The target is a bacterial ferredoxin, a member of a family of small iron-sulfur electron carriers.

Target sequence: MDNDPFQSLVKKLKIKPGVKHIFLCADQRRAKCCSYEDGMKSWDYLKNRTAELVREEKINVLRTKANCLRFCFKGPIIVIYPDAVWYHSCTPVVIEKILERHIKQGKVVKEYEINLRFLGKK

Starting antibody Fv: VH: EVQLVESGGGLVQPGGSLRLSCAASGFTFSIYGMSWVRQAPGKGLEWVSVIYIKGNTKYADSVKGRFTISRHNSKNTLYLQMNSLRAEDTAVYYCARKSPILDVWGQGTTVTVSS VL: DIVMTQSPSFLSASVGDRVTITCRASQGLGEYGSAWYQQKPGKAPKLLIYAFSTLQSGVPSRFSGSGSGTEFTLTISSLQPEDFATYYCQQHKLGKGITFGQGTKLEIK

The site is largely helical. One stretch runs from K41 through Y45 and R49 to the acidic E52, E56 and E57, followed by a loop carrying K58 and I59; a second runs from P92 to Q105. Antibody residues are always marked heavy or light and numbered sequentially along each chain, and unmarked residues belong to the target. All structures and effects here come from computation, and none from experiment. Each round mutates the reference, the best design so far.

## Round 1: heavy 52 and 56, light 54

What heavy Y52->R, heavy N56->R and light T54->M produce is much weaker predicted binding. In the reference, heavy Y52 hydrogen-bonds to E56 and lies against E57, heavy N56 bonds to the E56 backbone, and light T54 only grazes V93. Arginines might seem natural beside glutamates, but the variant cannot be placed reliably, so there are no new contacts to interpret. The starting design stays.

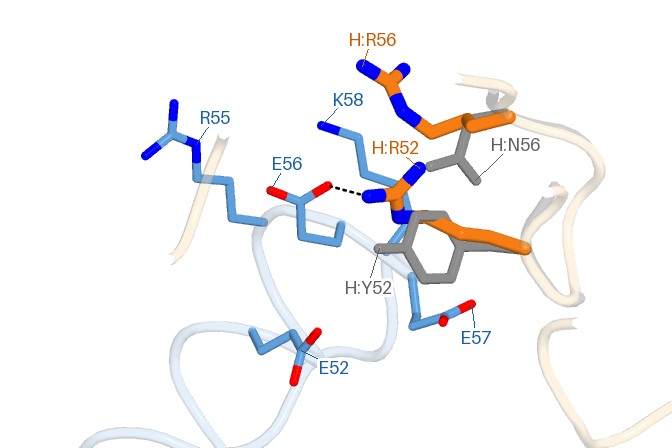
Heavy Y52->R and N56->R near E56, E57 and K58, with old side chains gray, new ones orange and target residues blue. Each close-up shows one of several predicted models, with close polar atoms joined by dashes; some don't hold up in repeat predictions, and the text doesn't count them.

## Round 2: heavy 33

It would seem that heavy G33->P leaves predicted affinity higher. The glycine in CDR-H1 has no persistent contact, whereas the proline ring rests against E57, although heavy N56 loses touch with K58. Proline probably helps by adding surface and perhaps by stiffening the loop. This becomes the reference.

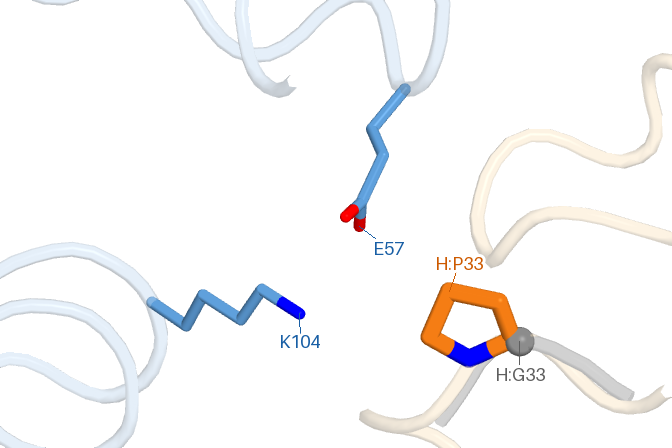
Heavy G33->P with E57 and K104.

## Round 3: heavy 31 and 100, light 95

The variant with heavy I31->L, heavy P100->F and light G95->S is predicted to bind worse. Heavy 31 keeps its contacts with K104 and Q105. Heavy F100 retains R49 but trades E96 for Y45, while light Y50 comes off Y45. Light S95 loses the glycine's backbone hydrogen bond to E56, and light L94 leaves E56 too. Either local disturbance could be responsible, and nothing is kept.

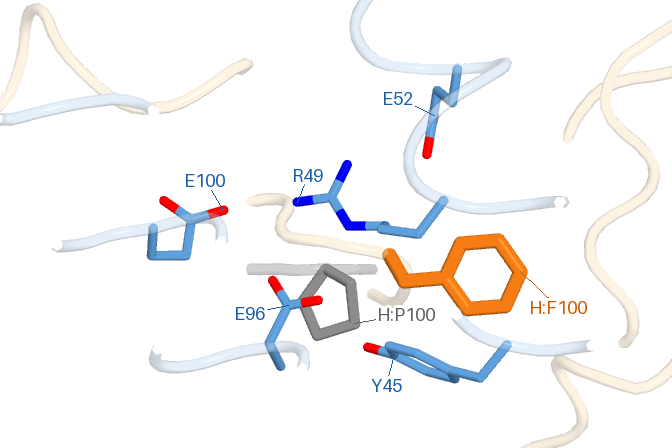
Heavy P100->F with Y45, R49 and E96.

## Round 4: heavy 56, 58 and 99, light 94

Heavy N56->L, K58->R and S99->R with light L94->I likely make a tighter binder in the model. Heavy R58 forms a salt bridge with E56, which the lysine hardly reached, and heavy R99 replaces a hydrogen bond to E100 with another salt bridge. Heavy L56 gives up its bond to the E56 backbone, and light I94 covers the same residues as the leucine. Nearby, heavy I53 gains E57 and heavy K54 bonds to the K58 backbone. The two charge pairs are the most plausible source of the gain, though neither is tested alone. All four mutations carry forward.

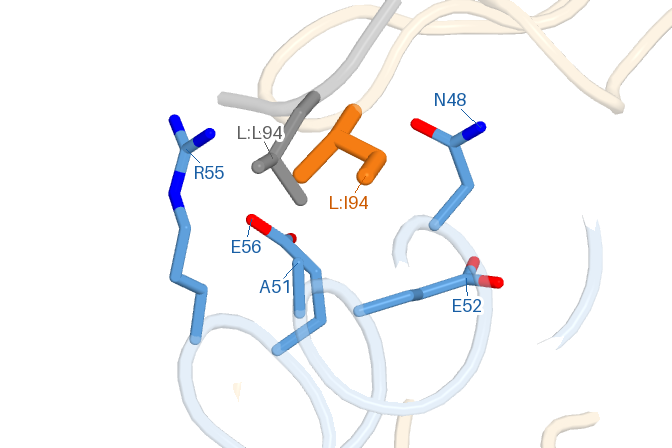
Light L94->I with A51, E52, R55 and E56.

## Round 5: heavy 31, 53, 56 and 99

The variant with heavy I31->F, I53->T, L56->N and R99->T is expected to bind less tightly than the reference. Heavy 31 keeps its contacts, and heavy T53 and N56 hydrogen-bond to E57 and E56 respectively. However, heavy 53 no longer lies against I59, and both the heavy R99 salt bridge and the heavy Y32 hydrogen bond to E100 disappear. The new polar contacts apparently fail to compensate, so the reference stands.

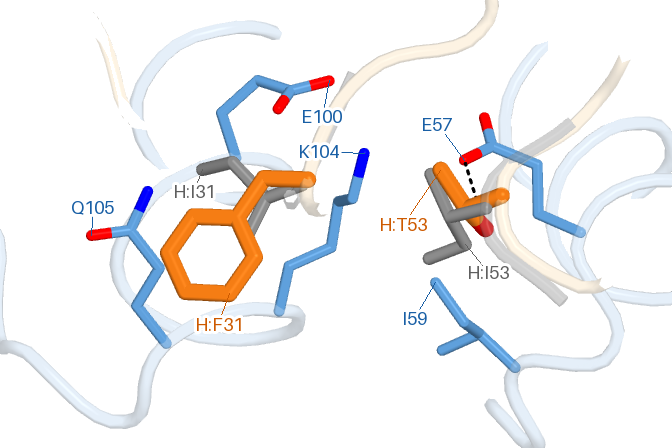
Heavy I31->F and I53->T with E57, I59, K104 and Q105.

## Round 6: heavy 31

Heavy I31->F alone comes with little or no predicted change in affinity. Both residues lie against Q105 and bond to K104 through the backbone, an interaction that needs no particular side chain. The ring finds no new partner and is not adopted here. It is probably not what hurt in round 5.

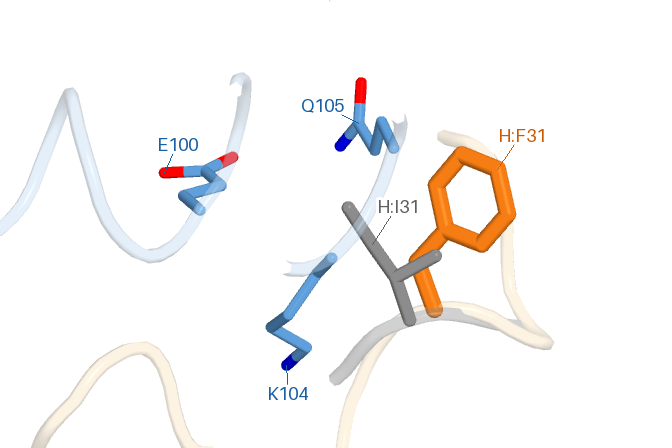
Heavy I31->F with K104 and Q105.

## Round 7: heavy 52

What heavy Y52->K produces is weaker predicted binding. The lysine still lies against E56 and E57, as the tyrosine does, and adds salt bridges to both. But heavy P33 loses E57, and heavy I53 leaves I59 while gaining a backbone bond to E57. Exposed salt bridges must pay for displacing water, and these seem not to make up for the lost ring and the neighboring packing. The tyrosine stays.

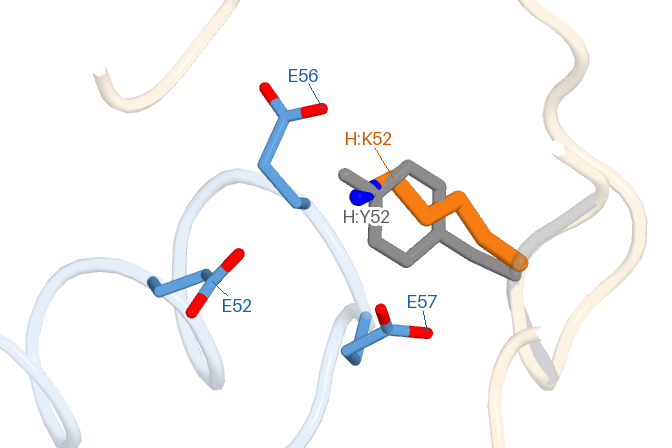
Heavy Y52->K with E56 and E57.

## Round 8: heavy 31 and 101, light 52

It would seem that heavy I31->F, heavy I101->A and light F52->A leave computed affinity higher. Heavy 31 contacts the same residues as before, and neither of the other positions steadily touches the target, before or after. Around them, heavy P100 shifts from E96 to Y45, light I94 gains N48, and heavy K98 no longer sits near the like charge of R49, though heavy K54 loses its bond to K58. Since heavy I31->F alone was neutral, the gain probably involves one or both alanines, perhaps by letting the loops settle differently. All three enter the reference.

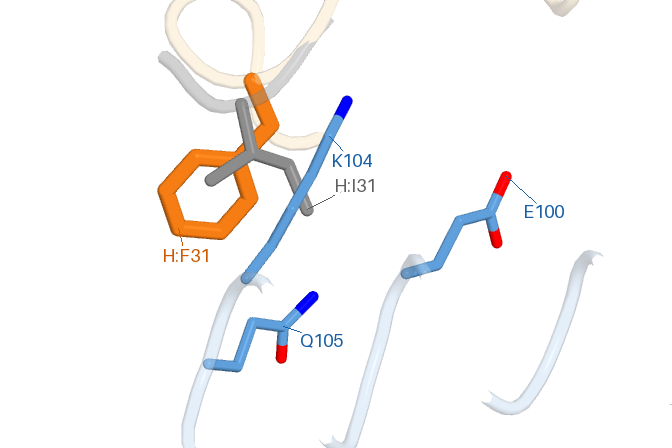
Heavy I31->F with E100, K104 and Q105.

## Round 9: heavy 53 and 56, light 54

With heavy I53->Q, heavy L56->N and light T54->I, predicted binding is about the same. Heavy Q53 exchanges contact with I59 for a hydrogen bond to E57, heavy N56 regains the E56 backbone, and light I54 reaches Y45 and P92. Heavy P100, meanwhile, comes off Y45. Gains and losses may simply cancel, and the reference is unchanged.

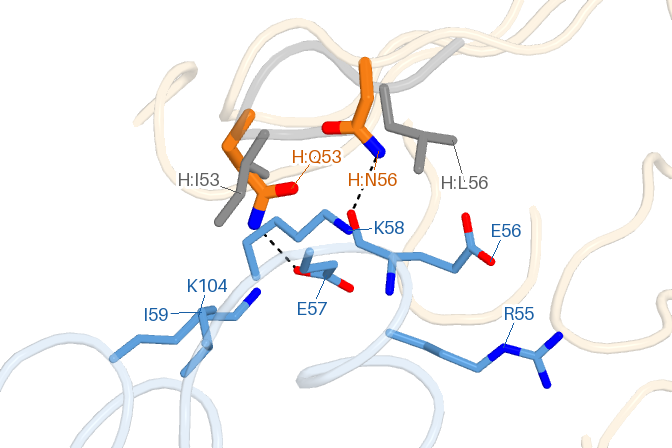
Heavy I53->Q and L56->N with E56, E57 and I59.

## Round 10: heavy 31, light 32 and 94

Heavy F31->L with light Y32->W and I94->F likely gives a looser binder in the model. Heavy 31 again keeps its contacts, and light F94 adds A51 to N48 and E52. Light W32 covers Y45, N48, R49 and E52 as the tyrosine does, but lacks its hydrogen bond to E52. That bond is the clearest loss, although the extra bulk at either light position could also matter. None is kept.

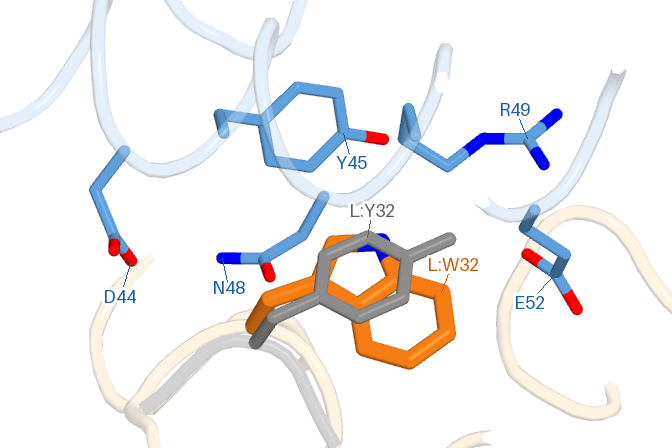
Light Y32->W with Y45, N48, R49 and E52.

## Round 11: heavy 56 and 100, light 50

The variant with heavy L56->I, heavy P100->S and light Y50->R is expected to bind far less tightly. Heavy I56 makes firmer contact with E56 and K58, but heavy S100 only brushes Y45, where proline lies against both Y45 and R49. In the framework, light R50 replaces the tyrosine's packing on Y45 with a hydrogen bond. Stripping two contacts from that ring plausibly explains the drop, and the reference holds.

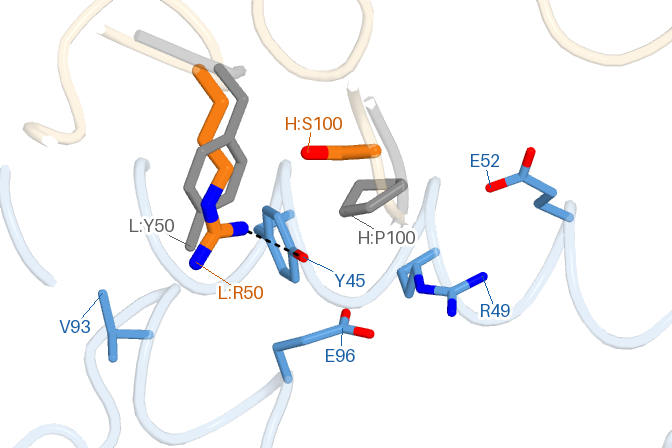
Heavy P100->S and light Y50->R with Y45 and R49.

## Round 12: heavy 32 and 52, light 32

Heavy Y32->M, heavy Y52->Q and light Y32->E bring a large predicted loss of affinity. In the reference these tyrosines rest on E100, E56 and the Y45 to E52 stretch, respectively. Without them no dependable binding arrangement emerges, so the damage cannot be apportioned. All three tyrosines stay.

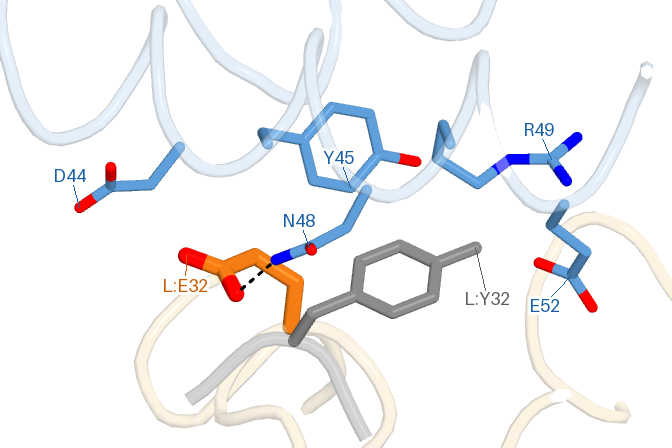
Light Y32->E with Y45, N48, R49 and E52.

## Round 13: heavy 52, light 50, 53 and 95

What heavy Y52->F and light Y50->R, S53->D and G95->S produce is much weaker predicted binding. Heavy F52 keeps E56 and adds E52, but each light mutation loses something: packing on Y45, the hydrogen bond to K41 and the backbone bond to E56, respectively. The heavy K98 salt bridge to E52 and the heavy P100 contact with Y45 also go. Such widespread losses suggest a shifted pose and say little about the phenylalanine itself. The variant is dropped.

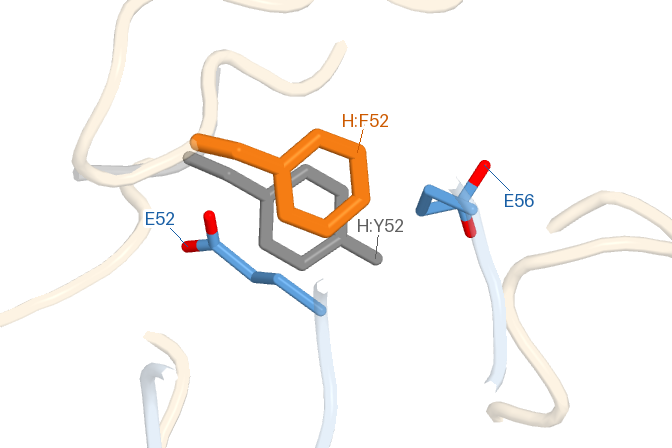
Heavy Y52->F with E52 and E56, the old binder laid onto the new pose.

## Round 14: heavy 52 and 100, light 31

It would seem that heavy Y52->K, heavy P100->W and light E31->H leave predicted affinity far lower. Light H31 lies against D44, removing a like-charge pairing. Heavy K52 again bridges E56 and E57 while heavy I53 leaves I59. Heavy W100 keeps Y45 but swaps R49 for E96, and heavy K98 is back near R49. The drop exceeds that of heavy Y52->K alone on an earlier reference, so the other mutations may add to it. None is adopted.

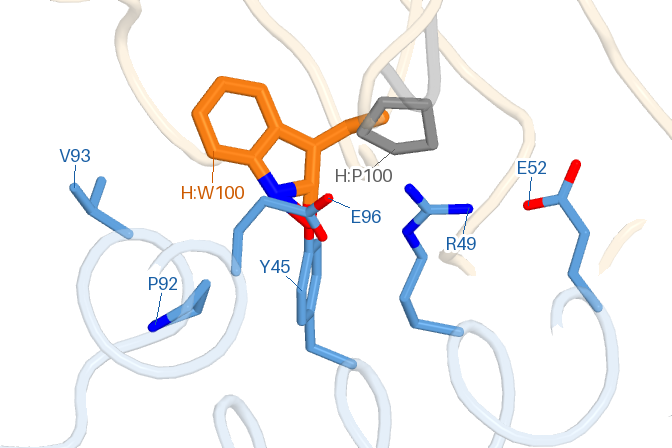
Heavy P100->W with Y45, R49 and E96.

## The resulting design

The best design is that of round 8, with a confidently modelled interface and far better predicted binding than the start. It carries heavy I31->F, G33->P, N56->L, K58->R, S99->R and I101->A, and light F52->A and L94->I.

Final sequence: VH: EVQLVESGGGLVQPGGSLRLSCAASGFTFSFYPMSWVRQAPGKGLEWVSVIYIKGLTRYADSVKGRFTISRHNSKNTLYLQMNSLRAEDTAVYYCARKRPALDVWGQGTTVTVSS VL: DIVMTQSPSFLSASVGDRVTITCRASQGLGEYGSAWYQQKPGKAPKLLIYAASTLQSGVPSRFSGSGSGTEFTLTISSLQPEDFATYYCQQHKIGKGITFGQGTKLEIK

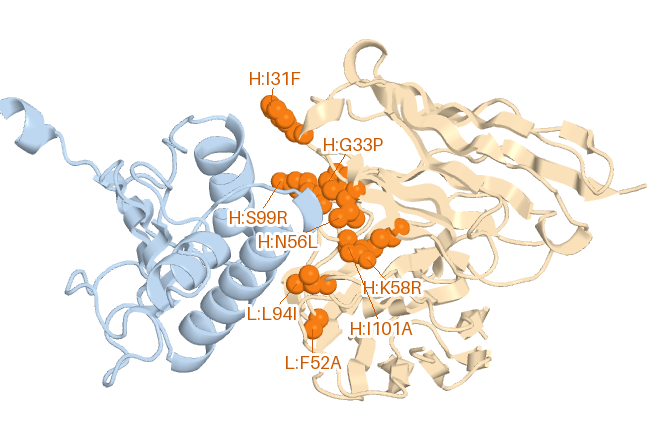
The final complex, with the target pale blue, the binder pale orange and side chains that differ from the start as orange spheres.

The predictions favor close packing around Y45 and R49, supplied by heavy P100 and light Y32, with light Y50 and A51 also on Y45. They favor basic partners for the glutamates at particular positions: heavy K98 for E52, heavy R58 for E56 and heavy R99 for E100. Heavy P33, Y52 and I53 cover the E56 to I59 stretch, while light S53 and G95 hydrogen-bond to K41 and E56. Heavy 31 appears to accept either isoleucine or phenylalanine, and smaller residues just outside the interface may help.

The clearest thing to avoid is trading the heavy Y52 ring for lysine, however attractive the salt bridges look. Replacing heavy P100 or light Y32, Y50 or G95 also accompanies weaker predicted binding every time, though always alongside other mutations. On this acidic site, the models favor adding positive charge where it leaves the existing packing intact.